The target was the calponin-homology (CH) domain-containing protein from Bilateria, or possibly just one domain of it. Its binding site was a mostly helical surface with adjoining loops.

Target sequence: MTLGMIWTIILRFAIQDISVEETSAKEGLLLWCQRKTAPYRNVNVQNFHTSWKDGLALCALIHRHRPDLIDYAKLRKDDPIGNLNTAFEVAEKYLDIPKMLDAEDIVNTPKPDEKAIMTYVSCFYHAFAGAELTSTR

Starting minibinder, 67 residues: SDEEIFFRLLRILSRLRRIIKRARRRGGERDREIIRRLEKILEILDEILYAYMLKILNEEFKEEEDD

A model of the two together, with the target as the first chain:
Amino acid sequence: MTLGMIWTIILRFAIQDISVEETSAKEGLLLWCQRKTAPYRNVNVQNFHTSWKDGLALCALIHRHRPDLIDYAKLRKDDPIGNLNTAFEVAEKYLDIPKMLDAEDIVNTPKPDEKAIMTYVSCFYHAFAGAELTSTR
Amino acid sequence: SDEEIFFRLLRILSRLRRIIKRARRRGGERDREIIRRLEKILEILDEILYAYMLKILNEEFKEEEDD
């Protein structure tokens, strides 16, 4: 009862502000992804949908912060399902990030679910943002 | 904290996705209605997670201004 009332209040205020907060959060997270993947020539993050389909952006994001977890040099652009599943497995096992995306669904959907991808990528921001003290831009 | 709630909800969503995937693989037409109802719950969880993510990220980006 009380929880349901609290959720109604939260959703009402969130809806009133969501368009501004969504734009700011999206731009900030996108910029962070671009900065972190900049050294990776085969990665060009421009959005939270098609830019992530080949799985290399996720693998690069992990490799940039934990190069011990992914052998990035062995990854190939022509195996998007393999790349995505590598990122999902490593994130779950070593970063405590639960799986919430399906590699086959991402690859087979022309424009994958932007909100779901952004939500998943934000988990990497939380895992890695504290480590930025040693990583100057 | 909002982050604790976010990750708890994310784990529930992850389990639900696994349940739905398993049901689709086993299921004939008997399970269509159950799967449809579970997918609607998944959509609601996705929206709640997205709202929490936005709140958390905006709070964290504001904290960067203090330094």

Two binder helices formed the interface. Helix 1 lay against target loop residues P98 to M100 and reached C123, while helix 2 ran across the target's helical stretches from E21 to L29 and K115 to H126. Nothing was measured: all structures and outcomes here were computed predictions.

## Trial 1: positions 50 and 64

Y50→D and E64→I, both in helix 2, were predicted to weaken binding greatly relative to the starting design. The tyrosine had hydrogen-bonded to target E22 and rested against E22, K115 and M118. Aspartate kept only K115 and gained a hydrogen bond to T119, while isoleucine gave up the glutamate's bond to target Y125. Either change could have contributed.

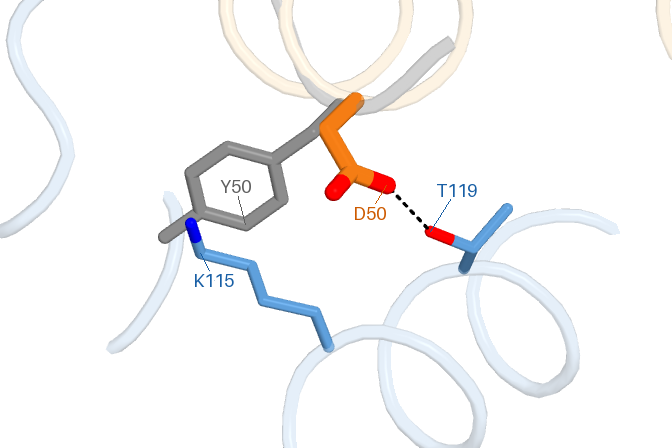
Y50→D near target K115 and T119, with the old binder overlaid on the new pose (old side chain gray, new orange, target residues blue). These views use one predicted model apiece and draw its polar contacts as dashes; the text goes by what most predictions agree on, which may be fewer bonds.

## Trial 2: positions 11 and 57

R11→Y in helix 1 and L57→W in helix 2 were disfavored by the calculation. Tyrosine could not replace the arginine's salt bridge with target D96. Tryptophan traded target S122 for G28, and binder F61 lost touch with target A25 and G28, suggesting that the larger ring crowded its neighbor.

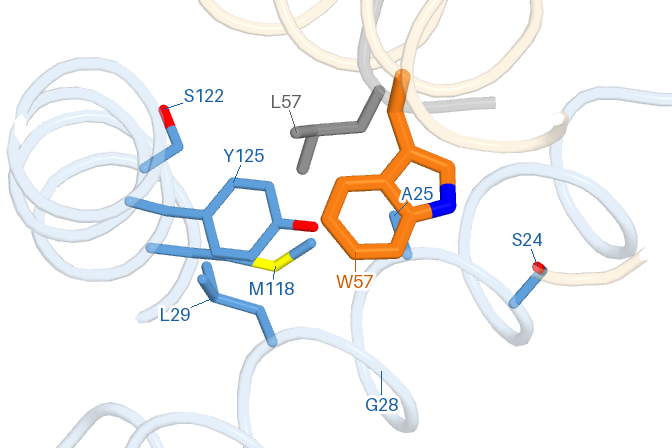
L57→W among target A25, G28, L29, S122 and Y125.

## Trial 3: positions 56 and 60

With I56→V and E60→Q in helix 2, predicted binding was essentially unchanged. The shorter valine hardly reached target H126, and glutamine stayed against Y125 but lost the hydrogen bond to H126. Those histidine contacts therefore seemed to matter little.

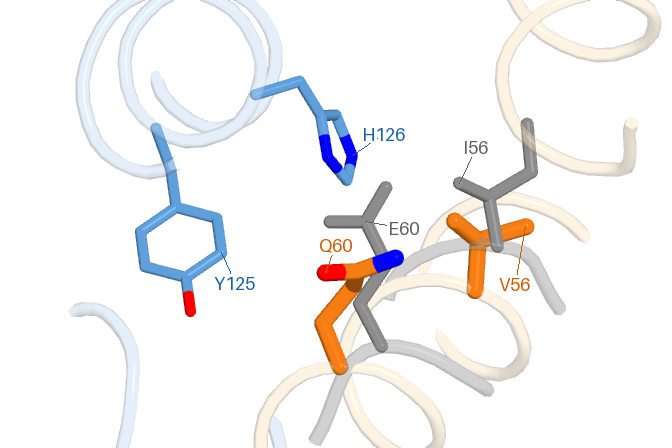
I56→V and E60→Q beside target Y125 and H126.

## Trial 4: positions 54 and 57

L54→R and L57→I in helix 2 were expected to reduce affinity sharply. Arginine added a salt bridge with target E22, but binder Y50 stopped packing against that residue. Isoleucine, which branches closer to the backbone than leucine, no longer reached target L29. The disturbed packing may have outweighed the new charge pair.

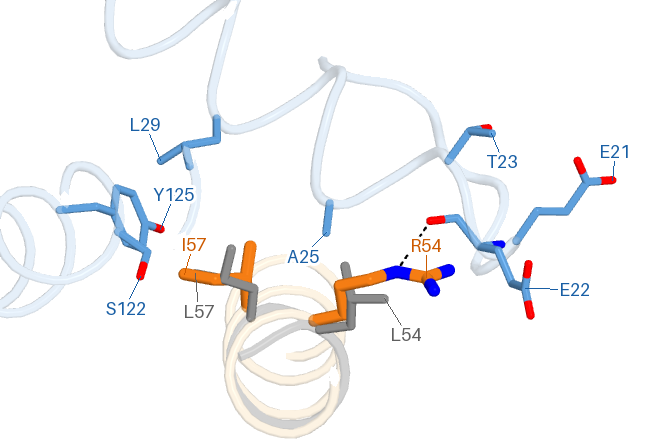
L54→R and L57→I near target E22, A25, L29, S122 and Y125.

## Trial 5: position 3

E3→R, near the start of helix 1, left predicted binding about the same. Both side chains only grazed target H126, so the charge reversal probably lay too far toward the edge to matter.

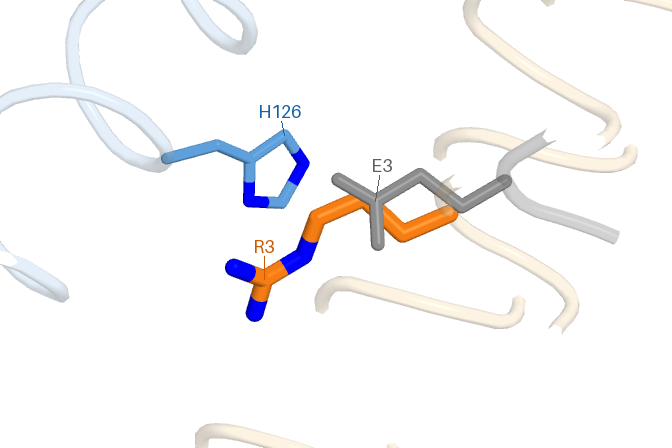
E3→R near target H126.

## Trial 6: positions 50 and 58

Y50→H and N58→H in helix 2 reduced predicted binding. The smaller ring at position 50 touched target K115 but lost E22 and M118. At position 58, a hydrogen bond to the backbone of target E21 gave way to one with S24. Losing the tyrosine's reach was a plausible cause, though it was not tested alone.

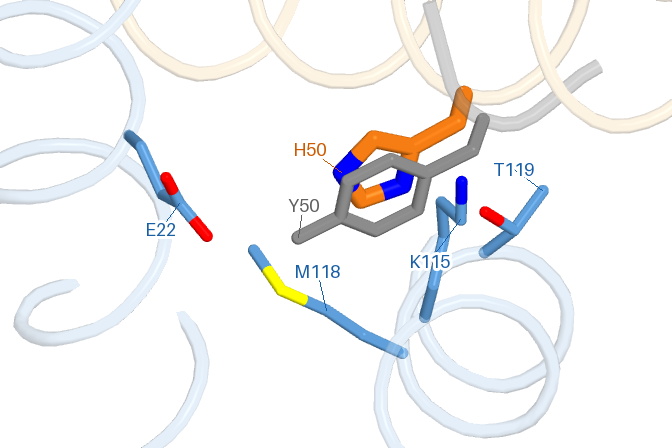
Y50→H with target E22, K115, M118 and T119.

## Trial 7: positions 21 and 61

K21→Q in helix 1 and F61→Y in helix 2 were predicted to weaken binding. Binder position 21 only brushed target D102 either way. Phenylalanine had nestled among target A25, G28, L29 and Y125, whereas tyrosine lay against S24 and A25 and hydrogen-bonded to the L29 backbone. Accommodating the hydroxyl apparently cost useful nonpolar packing.

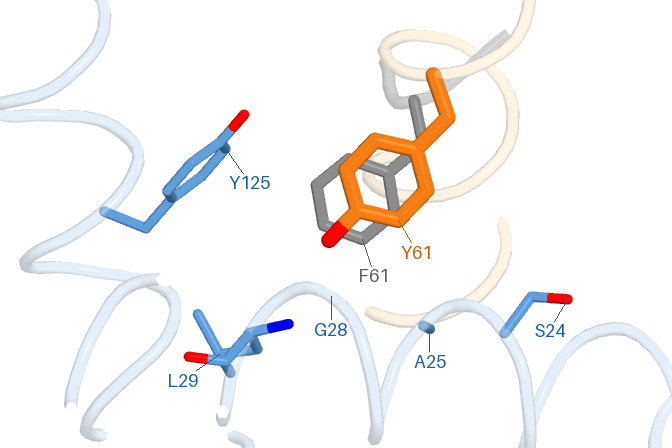
F61→Y among target S24, A25, G28, L29 and Y125.

## Trial 8: positions 50 and 56

Y50→Q and I56→Q in helix 2 were strongly disfavored by the calculation. Like aspartate and histidine, glutamine at position 50 retained target K115 but missed E22 and M118. Binder Q56 scarcely met target H126, and binder R17 lost its hold on target M100. Since loosening position 56 had been tolerated earlier, the missing tyrosine was the likelier cause. The starting design remained the running best.

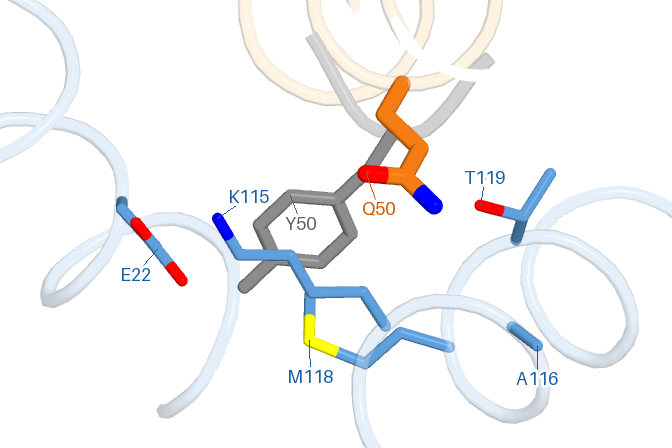
Y50→Q with target E22, K115, M118 and T119.

## Trial 9: position 17

R17→K in helix 1 was expected to enhance affinity, and this design became the running best. Both positively charged side chains lay against target M100 and hydrogen-bonded to its backbone, so the contacts did not explain the gain.

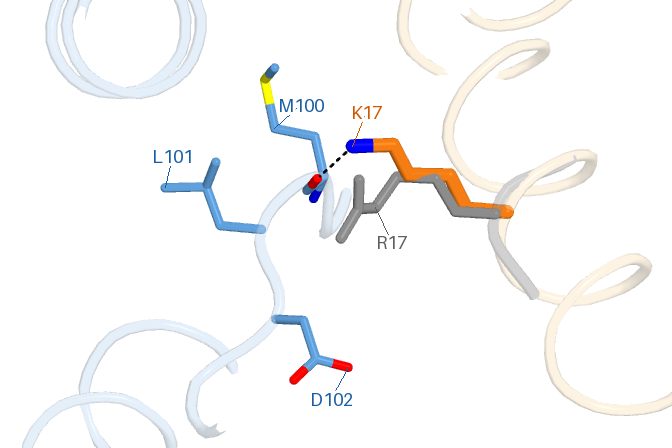
R17→K beside target M100, L101 and D102.

## Trial 10: positions 46 and 60

D46→L and E60→R in helix 2 improved predicted binding, and both joined K17 in the running best. Aspartate had lacked a stable partner, whereas leucine met target A116. Arginine rested on target Y125, as glutamate had. Elsewhere, binder E47 gained a salt bridge with target K115, binder Y50 packed against target M118, and binder N58 hydrogen-bonded to target S24.

Added nonpolar contact may have helped, as may removing a negative charge that had sat near target D113 in the starting design. Neither change could be credited separately.

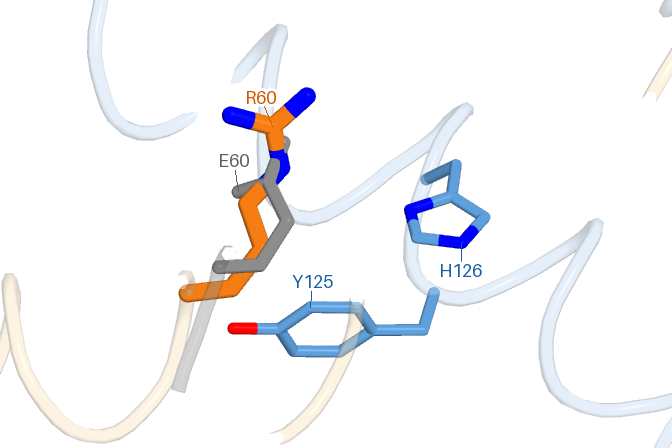
E60→R beside target Y125 and H126.

## Trial 11: position 21

K21→R in helix 1 made no appreciable difference to predicted binding and was not kept. In the running best, lysine formed a salt bridge with target D102, while arginine found no lasting partner. That bridge evidently added little, as is common for charge pairs exposed to water.

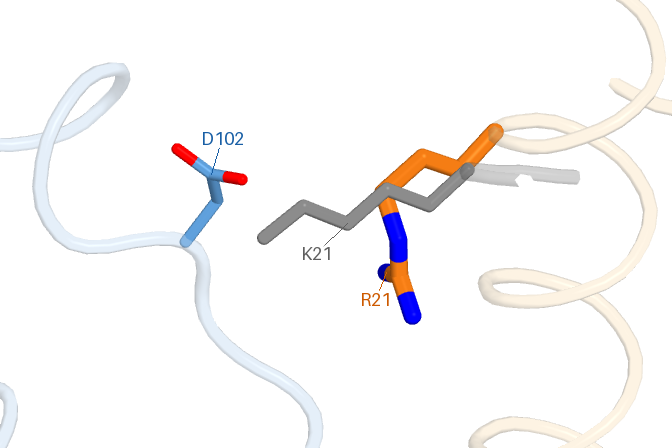
K21→R near target D102.

## Trial 12: positions 21 and 56

Combining K21→R with I56→A in helix 2 left predicted affinity about level, and neither change was retained. The bridge to target D102 disappeared again, and alanine only skimmed target H126. New contacts, from binder E3 to target H126 and binder L49 to target T119, may have compensated.

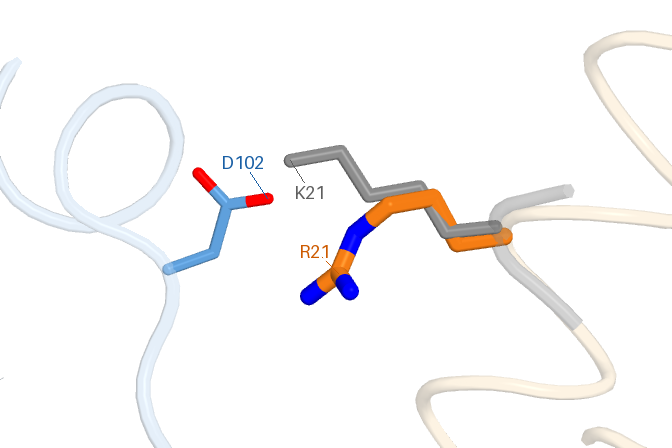
K21→R shown with target D102.

## Trial 13: position 57

L57→F in helix 2 was predicted to weaken binding. Like tryptophan, phenylalanine exchanged target S122 for G28. Its neighbors suffered too: binder N58 lost target S24 and A25, and binder F61 lost target Y125. Together with the tryptophan and isoleucine trials, this single change suggested that the site suited leucine's particular shape, and that being hydrophobic was not enough.

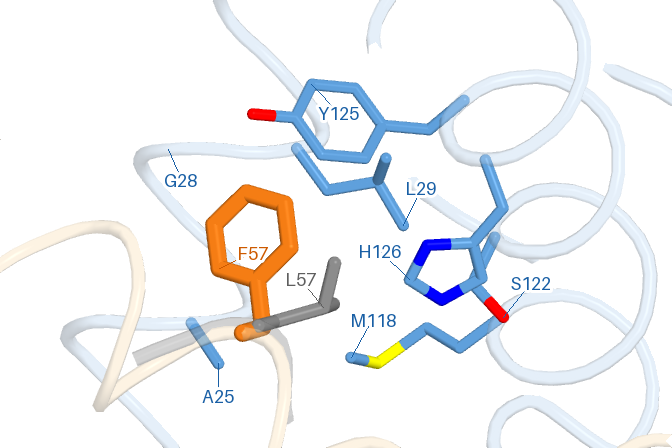
L57→F among target A25, G28, L29, S122 and Y125.

## Trial 14: position 53

After M53→A in helix 2, predicted binding was much the same, and methionine stayed. It had spanned target M118, T119 and S122, whereas alanine only grazed S122. Binder L54 picked up target M118, perhaps covering part of the loss. Even a well-connected side chain could thus be dispensable.

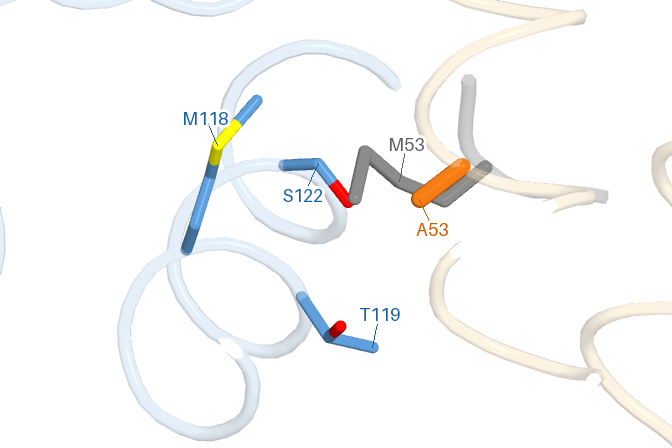
M53→A facing target M118, T119 and S122.

## Trial 15: position 14

S14→A in helix 1 was neither favored nor disfavored by the calculation, so the running best stood. Removing the hydroxyl eliminated a hydrogen bond to the backbone of target K99, leaving only glancing contact with P98 and K99. That bond may have offered little over bonding to water.

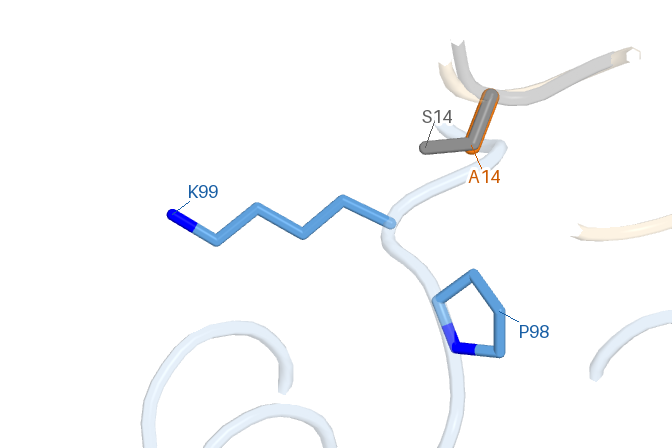
S14→A beside target P98 and K99.

## Trial 16: position 59

E59→D in helix 2 left predicted binding effectively unchanged and was not adopted. Neither acidic side chain consistently touched the target, so shortening it presumably disturbed little.

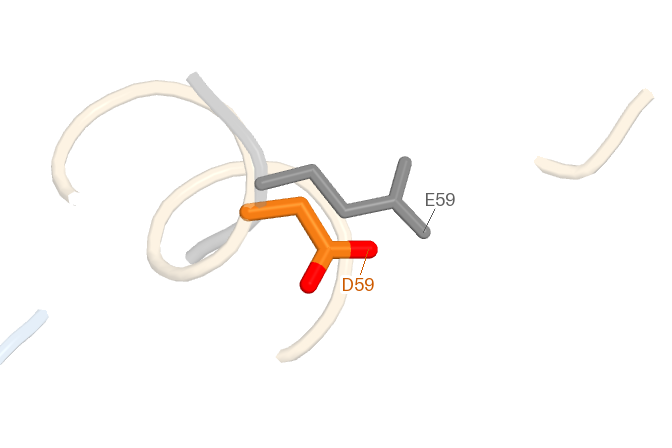
E59→D, with no target residue close enough to be drawn.

The best design overall came from trial 10. It carried R17→K, D46→L and E60→R, had a confidently modelled interface, and was predicted to bind better than the starting design.

Final sequence: SDEEIFFRLLRILSRLKRIIKRARRRGGERDREIIRRLEKILEILLEILYAYMLKILNERFKEEEDD

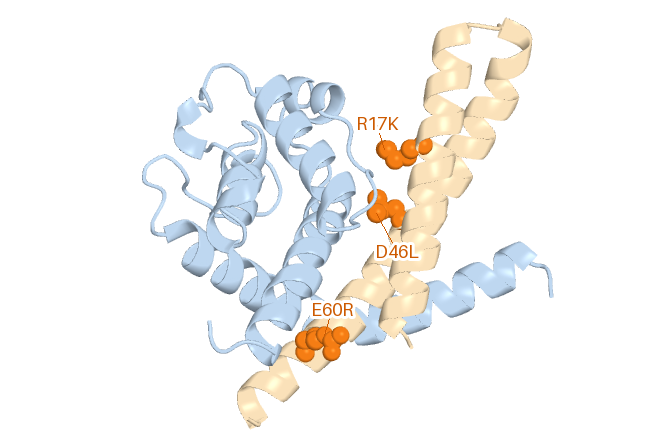
The final complex, with the target pale blue, the binder pale orange and the side chains from R17→K, D46→L and E60→R as orange spheres.

For this target, the predictions favored closely fitted side chains along helix 2. These were a tyrosine at binder position 50 reaching target E22, K115 and M118, a leucine at 57 spanning target A25, L29, S122 and Y125, and a phenylalanine at 61 beside it. Only position 57 was tested alone, so the case for the other two rested on paired changes.

The calculation also preferred lysine at binder position 17, against target M100, and leucine at 46 together with arginine at 60. Binder F6, F7, L10 and L13 supplied nonpolar contacts from helix 1 but were never varied, while positions 3, 14, 21, 53, 56 and 59 tolerated at least some substitution. The predictions argued against smaller polar residues at 50, aromatic rings or altered branching at 57, and an added hydroxyl at 61. Designs that gave up this packing were disfavored even when they gained a hydrogen bond or salt bridge.